# Reading a Helical Minibinder Against an NlpC/P60 Domain, One Mutant at a Time

The target is an NlpC/P60 domain-containing protein, and the binder is a minibinder of 80 residues.

Target sequence: MWTDDWIGLPYAERGRGPEAFDCLGLWLALQQLRFGREIPDPDCTMQAALRQSVVDEFRPRFERVEIAEEGDALLFLSAGRPLHLGYALNNRDMLHIEAHSGSRVDCWRSMRWNGKLEGIYRVR

Starting design: SRRAERERRALRRLFGRGRALAEFAYRRTLPRGGPAEAERATRELAEKYKAELAEFRVDPELVRELQRRLDAFADSLISQ

Predicted starting complex, target first:
């Protein structure tokens, strides 16, 4: 499974790889790897990007969907503010990275994540 | 033994990561910096992971094999 090569990578704020990533950096890298997509990089943290309306620049590129497929962006919020971004593997699992741990596969349908999901977004 | 088996699995995981990140570095760098810059970025990662593989002691023959394969993979990217 290709995901095995992308587990255990270290976190860095504003990390874009190859050696360390933040959640947005990992998602962008996987878009390039799996789909050959070059999505505009706001060159900031995910939280800063959403605060500066980078989502508005991305809106025409994304379709909101109800059932996740590989590559979809899983956006998580807390109290209306951006919390986290995951790379969907399927409608159950994501590959993602957090500040306190390395990259890993988690079930985003779990109690920890499901209640924070704002939406699922697919690149057109 | 179980320790040797665990070490061999760790070696193969480390190799896989080195291969994936070398390819990522190559493909990201090529359009921005051209072939020479992409080659340099790719070889730097390959050398880093070869050094990490060499820290394992239980199966030096596997270490050499994986180092050789990582070099071959980097060469194949660069010669595209």
């Amino acid at each position: 499974m290709w995901t095995d090569d992308w587990i255990g990578l270290p976190y860095a704020e504003r990390g874009r790889g190859p050696e360390a990533f933040d959640c947005l950096g990992l998602w962008l890298a996987l878009q390039q790897l799996r789909f050959g997509r070059e999505i505009p990089d706001p060159d900031c943290t995910m939280q800063a990007a959403l605060r500066q309306s980078v989502v508005d620049e991305f809106r025409p590129r994304f379709e909101r969907v109800e059932i996740a497929e590989e590559g979809d962006a899983l956006l998580f919020l807390s109290a209306g503010r951006p919390l986290h971004l995951g790379y969907a593997l399927n409608n159950r699992d994501m590959l993602h990275i957090e500040a306190h741990s390395g990259s890993r596969v988690d079930c985003w349908r779990s109690m920890r994540w499901n209640g924070k999901l704002e939406g699922i977004y697919r690149v057109r | 033994s179980r320790r040797a088996e665990r070490e061999r699995r760790a070696l193969r995981r480390l190799f896989g990561r080195g291969r994936a990140l070398a390819e990522f570095a190559y493909r990201r760098t090529l359009p921005r910096g051209g072939p020479a810059e992409a080659e340099r970025a790719t070889r730097e990662l390959a050398e880093k992971y070869k050094a990490e593989l060499a820290e394992f002691r239980v199966d030096p023959e596997l270490v050499r094999e994986l180092q050789r394969r990582l070099d071959a993979f980097a060469d194949s990217l660069i010669s595209q």

Every structure here is computed, and whenever this post speaks of better or worse binding, it is reporting a model's prediction and not a measurement.

## 1. R17D + A20H

It is R17D + A20H that is being evaluated, and the resulting mutant is predicted to be a much looser binder of the target than the baseline, which here is the starting design. Both positions sit on the binder's helix 1. In the baseline, the side chain of Arg17 hydrogen-bonds to the backbone of the target's Ile7 and lies against its Leu9, while Ala20 nestles against the target's Asp5 and Trp6. With Asp17 and His20, the model finds no placement it trusts. A likely reason is that Asp swaps a long positive side chain for a short negative one close to the target's own Asp5. The mutant doesn't show how much His20 adds to the loss. The baseline stays as it was.

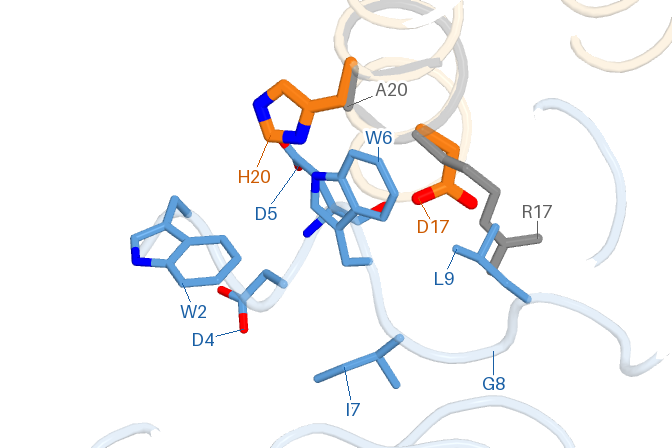
R17D and A20H laid onto the starting design's pose, with the old side chains in gray, the new ones in orange and target residues including Asp5, Trp6, Ile7 and Leu9 in blue. The close-ups each come from a single predicted structure, whose polar contacts are dashed; a bond that most other predictions lack is treated as absent in the text.

## 2. A20Q + L45V

The mutant with A20Q + L45V is predicted to underperform the baseline by a wide margin. Ala20 is the small helix 1 residue against the target's Asp5 and Trp6, and Leu45, on helix 2, rests on the target's Pro18. Neither contact can be read in the mutant, because the predicted complex no longer settles. Gln is much larger and more polar than Ala, so crowding beside Trp6 is a plausible cause. Val is still hydrophobic but smaller than Leu, and may grip Pro18 less well. The two effects can't be separated, and the baseline is kept.

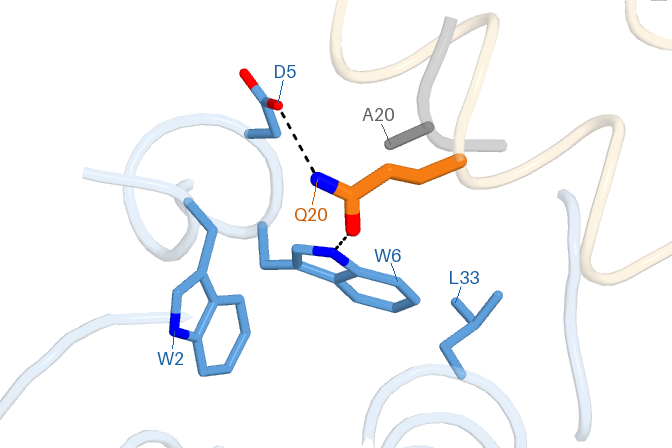
A20Q on helix 1, shown with the target's Asp5, Trp6 and Leu33.

## 3. G16N + L21V

G16N + L21V is a predicted loss for binding, plain but not drastic. This time the complex keeps a readable pose. Leu21, on helix 1, touches the target's Trp6, Leu9 and Pro18 in the baseline. Val21 holds on to Pro18 and meets Glu19, but no longer reaches Trp6 or Leu9. Asn16 makes only marginal contact with the target's Asp4 and Asp5, much as Gly16 did with Asp5. Nearby, Arg17 trades its hydrogen bond to the backbone of Ile7 for one to the backbone of Gly8. The smaller Val probably covers less of the target's hydrophobic surface, though Asn16 may contribute too. The baseline does not change.

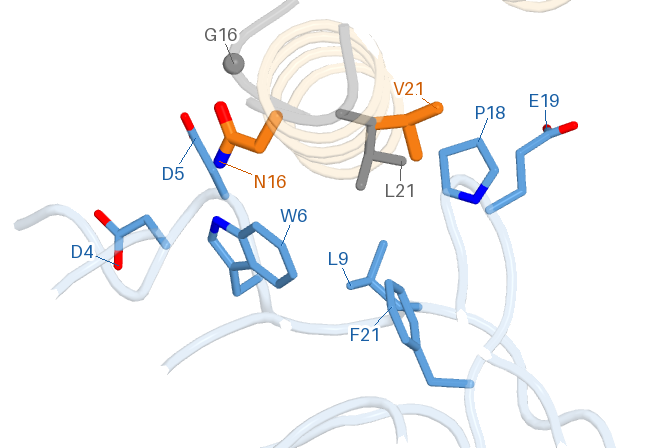
L21V and G16N beside target residues including Asp5, Trp6, Leu9, Pro18 and Glu19.

## 4. P31A + E55R

It is P31A + E55R that is being evaluated, and the resulting mutant is predicted to be about as tight a binder of the target as the baseline. Pro31, near the end of helix 1, has no lasting contact with the target; Ala31 comes just within reach of the target's Gln32 and Glu38. On helix 2, position 55 touches nothing before or after, despite the change from negative to positive charge. Elsewhere, the binder's Glu23 now leans on the target's Leu33, while Phe24 gives up its contact with Gln32. These small shifts may simply offset one another. With no predicted advantage, the mutant is not carried forward.

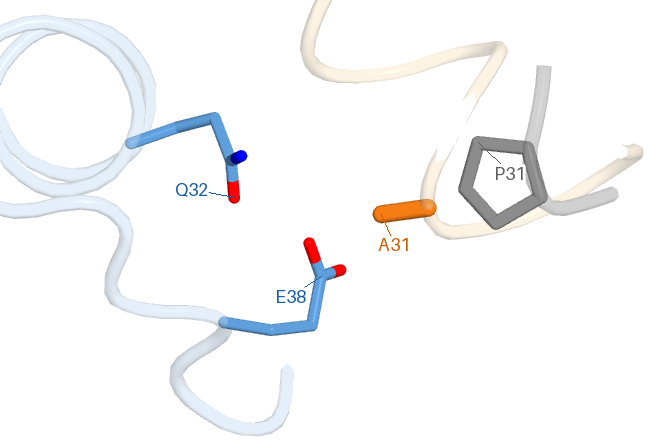
P31A near the end of helix 1, with the target's Gln32 and Glu38.

## 5. L45F + R64Q

The mutant with L45F + R64Q is predicted to underperform the baseline, again by a wide margin. Leu45 is the helix 2 residue that rests on the target's Pro18, and Phe would keep that position hydrophobic while making it bulkier and aromatic. Arg64, on helix 3, makes no steady contact with the target in the baseline. The mutant yields no dependable pose, so there is no new contact to read at either position. The contacts do not explain a loss this large, and it can't be assigned to one substitution. The baseline remains in place.

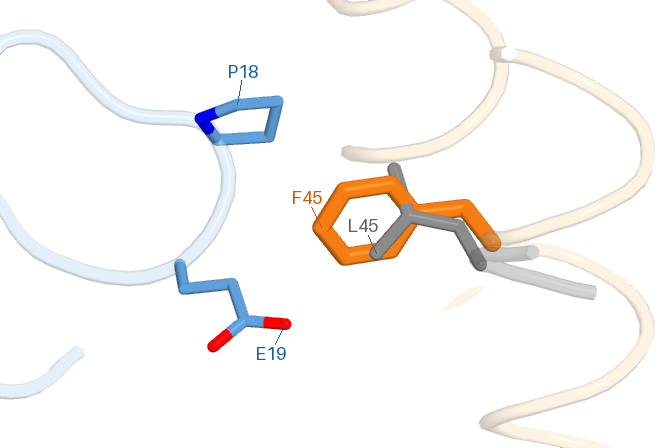
L45F on helix 2, facing the target's Pro18 and Glu19.

## 6. R19Y + F24L

R19Y + F24L is a large predicted loss for binding. Both substitutions fall on helix 1. Arg19 forms a salt bridge with the target's Asp5, and Phe24 touches more of the target than any other binder residue, meeting Trp6, Gly17, Pro18, Phe21, Ala29 and Gln32. In the mutant the docked arrangement is lost. Tyr has no positive charge to pair with Asp5, and Leu is smaller than Phe and lacks its aromatic ring, so each change could plausibly cost binding. Their shares remain unknown. The baseline is unchanged.

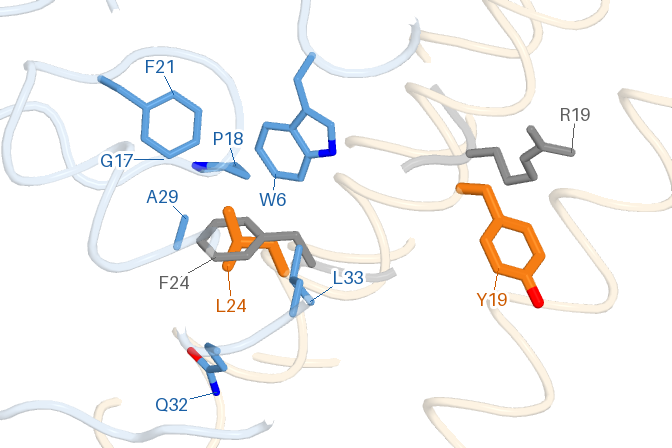
F24L and R19Y, with target residues including Trp6, Pro18, Phe21 and Gln32.

## 7. R17K + R19L

It is R17K + R19L that is being evaluated, and the resulting mutant is predicted to be a far looser binder of the target than the baseline. Arg17 contributes its side-chain hydrogen bond to the backbone of the target's Ile7 and its contact with Leu9; Arg19 contributes the salt bridge with Asp5. Neither survives in a pose the model can stand behind. Lys17 keeps the positive charge, but Leu19 can't form a salt bridge at all, which may be part of the problem. Whether Lys17 also does harm is left open. The baseline carries on.

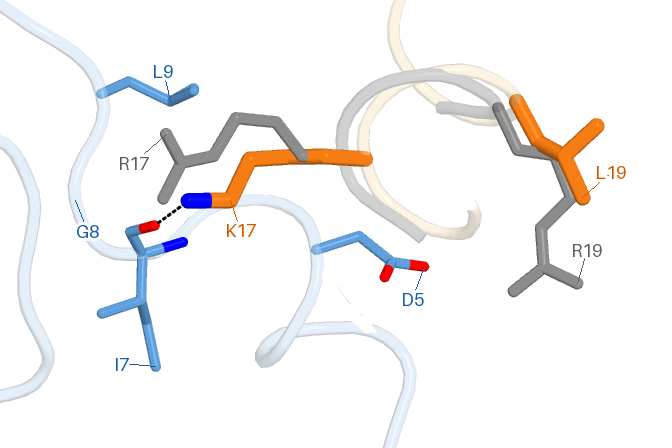
R17K and R19L beside the target's Asp5, Ile7, Gly8 and Leu9.

## 8. R17N + A20N

The mutant with R17N + A20N is predicted to fall far short of the baseline. Asn is polar but much shorter than Arg, so at position 17 it may not span the distance to Ile7 and Leu9 on the target. At position 20 it is larger and more polar than the Ala that sits against Asp5 and Trp6. Either change could disturb this stretch of helix 1, and the prediction offers no reliable interface from which to tell them apart. The baseline holds.

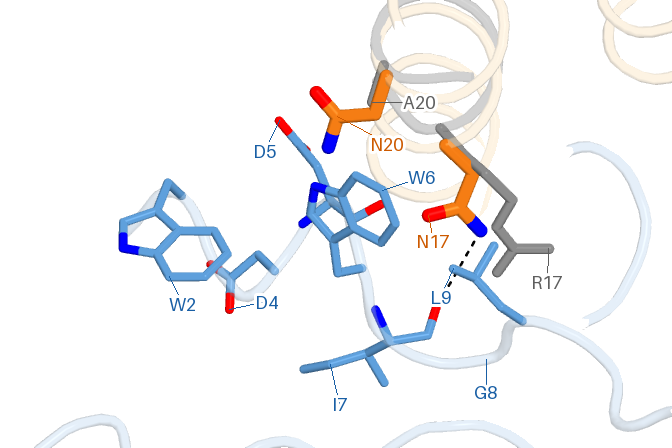
R17N and A20N, with target residues including Asp5, Trp6, Ile7 and Leu9.

## 9. L21K + P31F

L21K + P31F is predicted to be a loss for binding, and a large one. Leu21 lies among the target's Trp6, Leu9 and Pro18, a largely hydrophobic setting. Lys puts a charge there, which is the likelier source of trouble. Pro31 has no steady contact in the baseline, so less can be said about Phe31, although its bulk might matter. No trustworthy pose emerges, and the two substitutions are not tested apart. The baseline is retained.

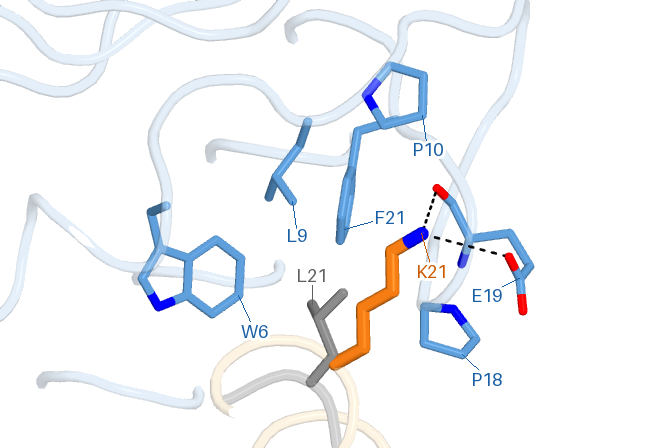
L21K facing target residues including Trp6, Leu9, Pro18 and Phe21.

## 10. R27P + R28M

It is R27P + R28M that is being evaluated, and the resulting mutant is predicted to be a much looser binder of the target than the baseline. These neighbors sit in the second half of helix 1. Arg27 only grazes the target's Gln32, whereas the side chain of Arg28 hydrogen-bonds to the backbone of the target's Arg16 and Gly17. Met can't replace those hydrogen bonds, and Pro tends to disrupt a helix. Either could explain why the complex fails to settle. The baseline is not replaced.

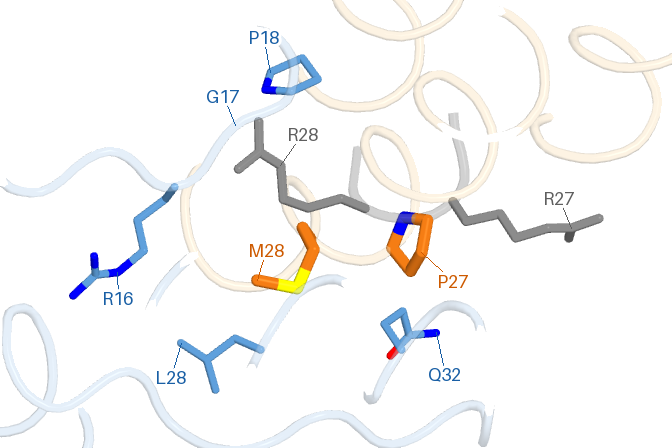
R28M and R27P, with target residues including Arg16, Gly17, Pro18 and Gln32.

## 11. R17K + R28K

The mutant with R17K + R28K is predicted to underperform the baseline severely. Both substitutions preserve positive charge, and both replace an Arg whose side chain hydrogen-bonds to the target's backbone: Arg17 to Ile7, Arg28 to Arg16 and Gly17. The predicted pose is lost all the same. Charge alone therefore seems not to be enough for the pair, perhaps because Lys has fewer groups to hydrogen-bond with than Arg. Which position matters more is unresolved. The baseline stands.

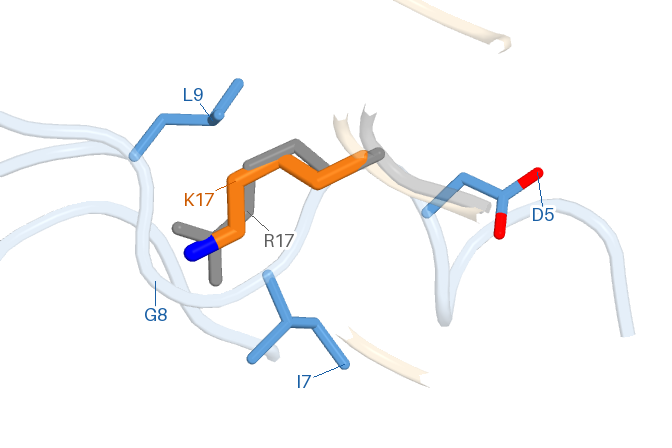
R17K beside the target's Asp5, Ile7, Gly8 and Leu9.

## 12. P31A + E52R

P31A + E52R is a predicted gain for binding, and the mutant becomes the new baseline. On helix 2, Glu52 has no steady contact with the target, while Arg52 forms a salt bridge with the target's Glu19. At the end of helix 1, Ala31 lightly meets Gln32 and Glu38. Glu23 again gains Leu33, and Phe24 again loses Gln32. Those last changes also appeared when P31A was paired with E55R, with no clear benefit, so the new pairing of opposite charges is the more likely source of the gain. E52R has not been tested alone, however.

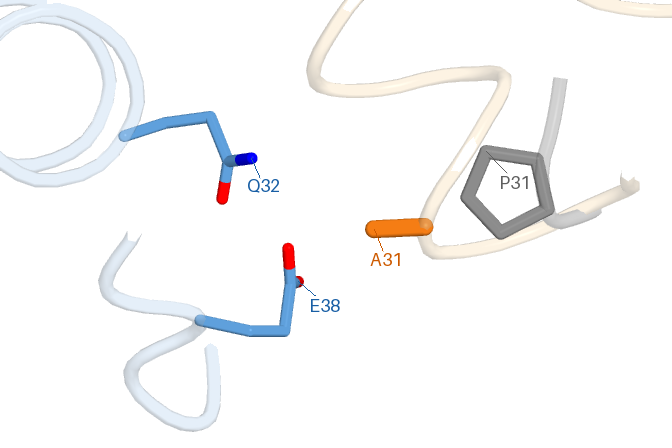
P31A in the mutant that also carries E52R, with the target's Gln32 and Glu38.

## 13. R27Q + R32A

It is R27Q + R32A that is being evaluated, and the resulting mutant is predicted to be a looser binder of the target than the new baseline. Arg32, late in helix 1, forms a salt bridge with the target's Glu38; Ala32 has no charge and makes no steady contact. Arg27 lightly touches the target's Gln32 and Leu33, and with Gln27 the binder's backbone at that position hydrogen-bonds to Gln32 instead. The lost salt bridge is the clearest candidate for the deficit, though Gln27 may play a part. The baseline keeps both arginines.

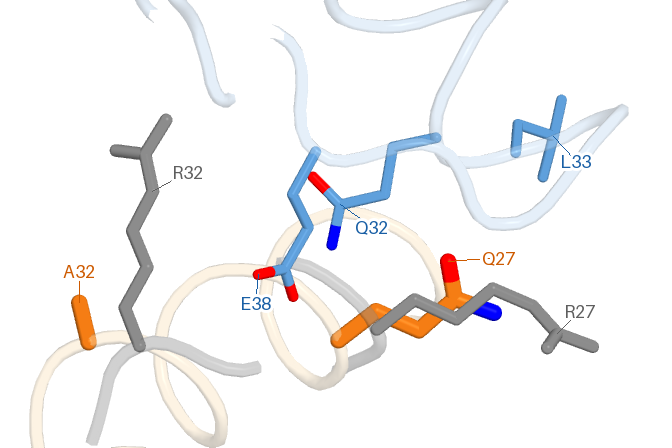
R27Q and R32A, with the target's Gln32, Leu33 and Glu38.

## 14. G16P + R27N

The mutant with G16P + R27N is predicted to underperform the baseline by a wide margin, even though its contacts can still be read. Pro16 merely grazes the target's Asp5, as Gly16 did, and Asn27 keeps a light touch on Gln32 but not on Leu33. The larger changes lie between them: Arg19 loses its salt bridge with Asp5, Ala20 leaves Trp6, and Glu23 leaves Leu33. Arg28 gains a hydrogen bond to the backbone of Gly17 and contact with Gln32, evidently too little to compensate. A proline within helix 1 may shift the helix, but the pair doesn't prove it. The baseline is kept.

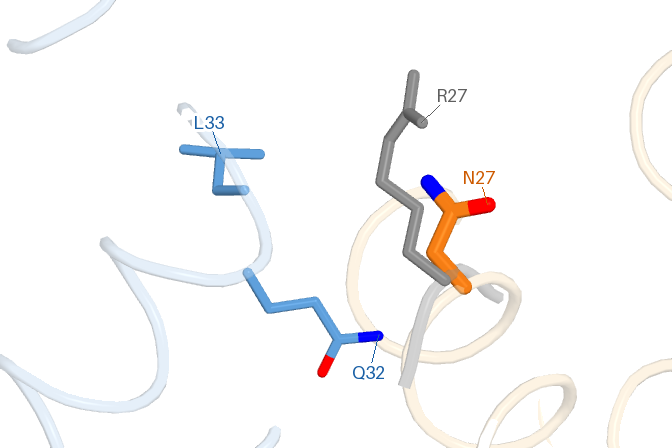
R27N on helix 1, with the target's Gln32 and Leu33.

## 15. R3A + F24Y

R3A + F24Y is predicted to be close to neutral for binding. Position 3, at the start of helix 1, has no steady contact with either residue. Tyr24 keeps all of Phe24's contacts in this baseline, with the target's Trp6, Pro18, Phe21 and Ala29, and its side chain adds a hydrogen bond to the backbone of Arg16. Tyr preserves the aromatic ring, which fits the unchanged packing. The extra hydrogen bond brings no clear predicted benefit, and the contacts don't say why. The mutant is not carried forward.

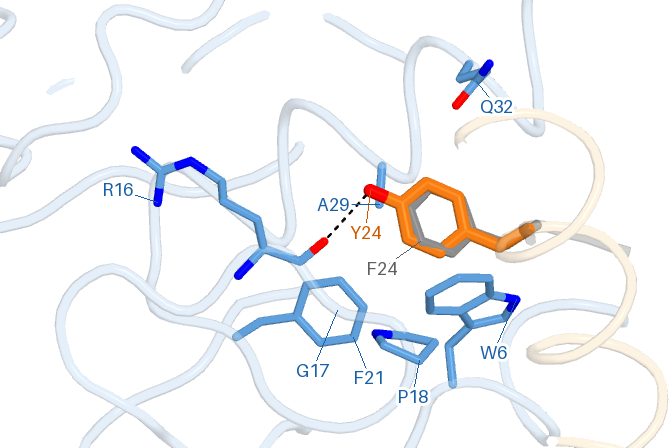
F24Y among target residues including Trp6, Arg16, Pro18, Phe21 and Ala29.

## 16. F24W + K48R

It is F24W + K48R that is being evaluated, and the resulting mutant is predicted to be a much looser binder of the target than the baseline. Trp24 is aromatic like Phe24 but larger, and may not fit among Trp6, Pro18, Phe21 and Ala29. On helix 2, Lys48 forms a salt bridge with the target's Glu19; Arg48 keeps the charge, so it is the less obvious culprit. With no reliable pose, that remains a guess. The baseline is unchanged.

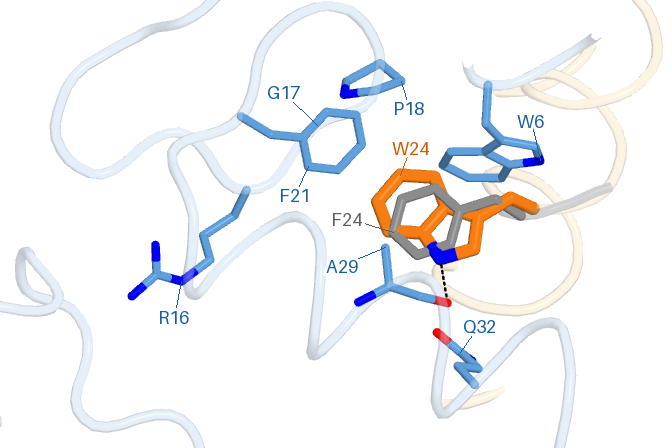
F24W beside target residues including Trp6, Pro18, Phe21 and Ala29.

## 17. R17Q + A25L

The mutant with R17Q + A25L is predicted to outbind the baseline, and it takes over that role. Gln17 gives up the positive charge of Arg yet keeps the side-chain hydrogen bond to the backbone of Ile7 and the contact with Leu9. Ala25 touches nothing steadily, whereas Leu25 reaches the target's Pro18. Leu21 also gains Phe21, and Leu45 gains Glu19, while Phe24 loses Pro18. Added hydrophobic contact from Leu25 is a reasonable explanation, but the two substitutions arrive together and neither can claim the gain.

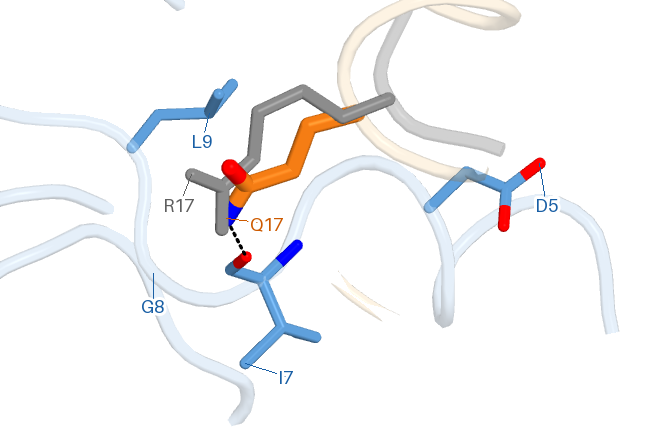
R17Q, with the target's Asp5, Ile7, Gly8 and Leu9.

## 18. A20S + L45F

A20S + L45F is a predicted gain for binding, and this mutant becomes the baseline. Ser20 stays against the target's Asp5 and Trp6, as Ala20 did, and adds a hydrogen bond to Trp6. Phe45 rests on Pro18, where Leu45 had been touching Glu19. Gln17 gains contact with Asp5 and a hydrogen bond to its backbone, and Phe24 regains Gln32. There are losses too: Arg19 no longer forms its salt bridge with Asp5, and Leu21 and Lys48 both leave Glu19. Ser is small enough to suit this close spot while adding polarity, which may help; Phe45's share is not isolated.

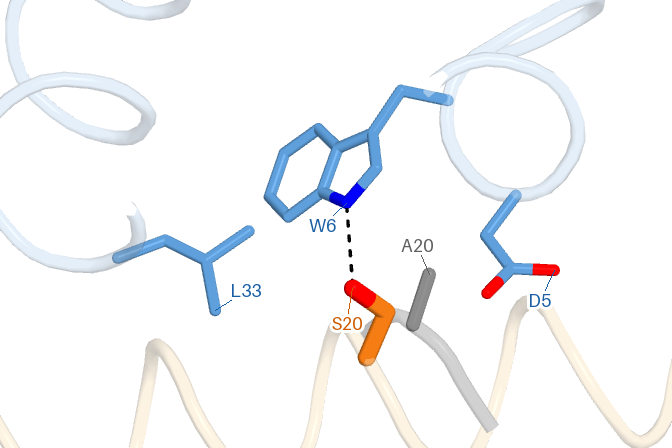
A20S on helix 1, with the target's Asp5, Trp6 and Leu33.

## The best design

The last mutant is the best of the series. It combines P31A, E52R, R17Q, A25L, A20S and L45F, and is predicted to bind far more tightly than the starting design.

Final design: SRRAERERRALRRLFGQGRSLAEFLYRRTLARGGPAEAERATREFAEKYKARLAEFRVDPELVRELQRRLDAFADSLISQ

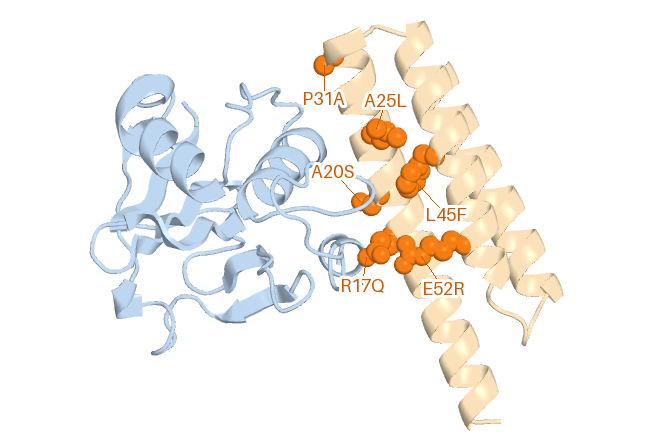
The whole final complex, with the target in pale blue, the binder in pale orange and the side chains that differ from the start as orange spheres.

## What this target wants from a binder

The predictions favor one helix doing most of the work, with support from a second. At its center, position 24 wants an aromatic side chain of about the size of Phe: Tyr holds level, while the mutants with Leu and Trp fail. Position 21 wants Leu, since the mutants with the smaller Val and the charged Lys both lose ground. Both sit in the target's hydrophobic patch around Trp6 and Pro18.

Position 20 wants something small. Ala works, Ser appears in the best design, and the mutants with Asn, Gln or His all collapse. Position 17 favors a side chain that can hydrogen-bond to the backbone of Ile7. Arg and Gln both do so, whereas Asp, Asn and Lys appear only in failed mutants.

Further along, the predictions favor keeping Arg at 27, 28 and 32, for Gln32 and Leu33, for the backbone of Arg16 and Gly17, and for Glu38 respectively. Arg19 is less clear: mutants that replace it fail, yet the best design does without its salt bridge. Around Pro18, added hydrophobic contact looks useful, from Leu at 25 and from Leu or Phe at 45, although Phe45 also appears in a failed pair. Arg at 52 is a promising but unisolated choice.

What to avoid, on these predictions, is charge at position 21, bulk at position 20, and proline at positions 16 or 27. Because every mutant carries two substitutions, these lessons are leads to test singly, not settled rules.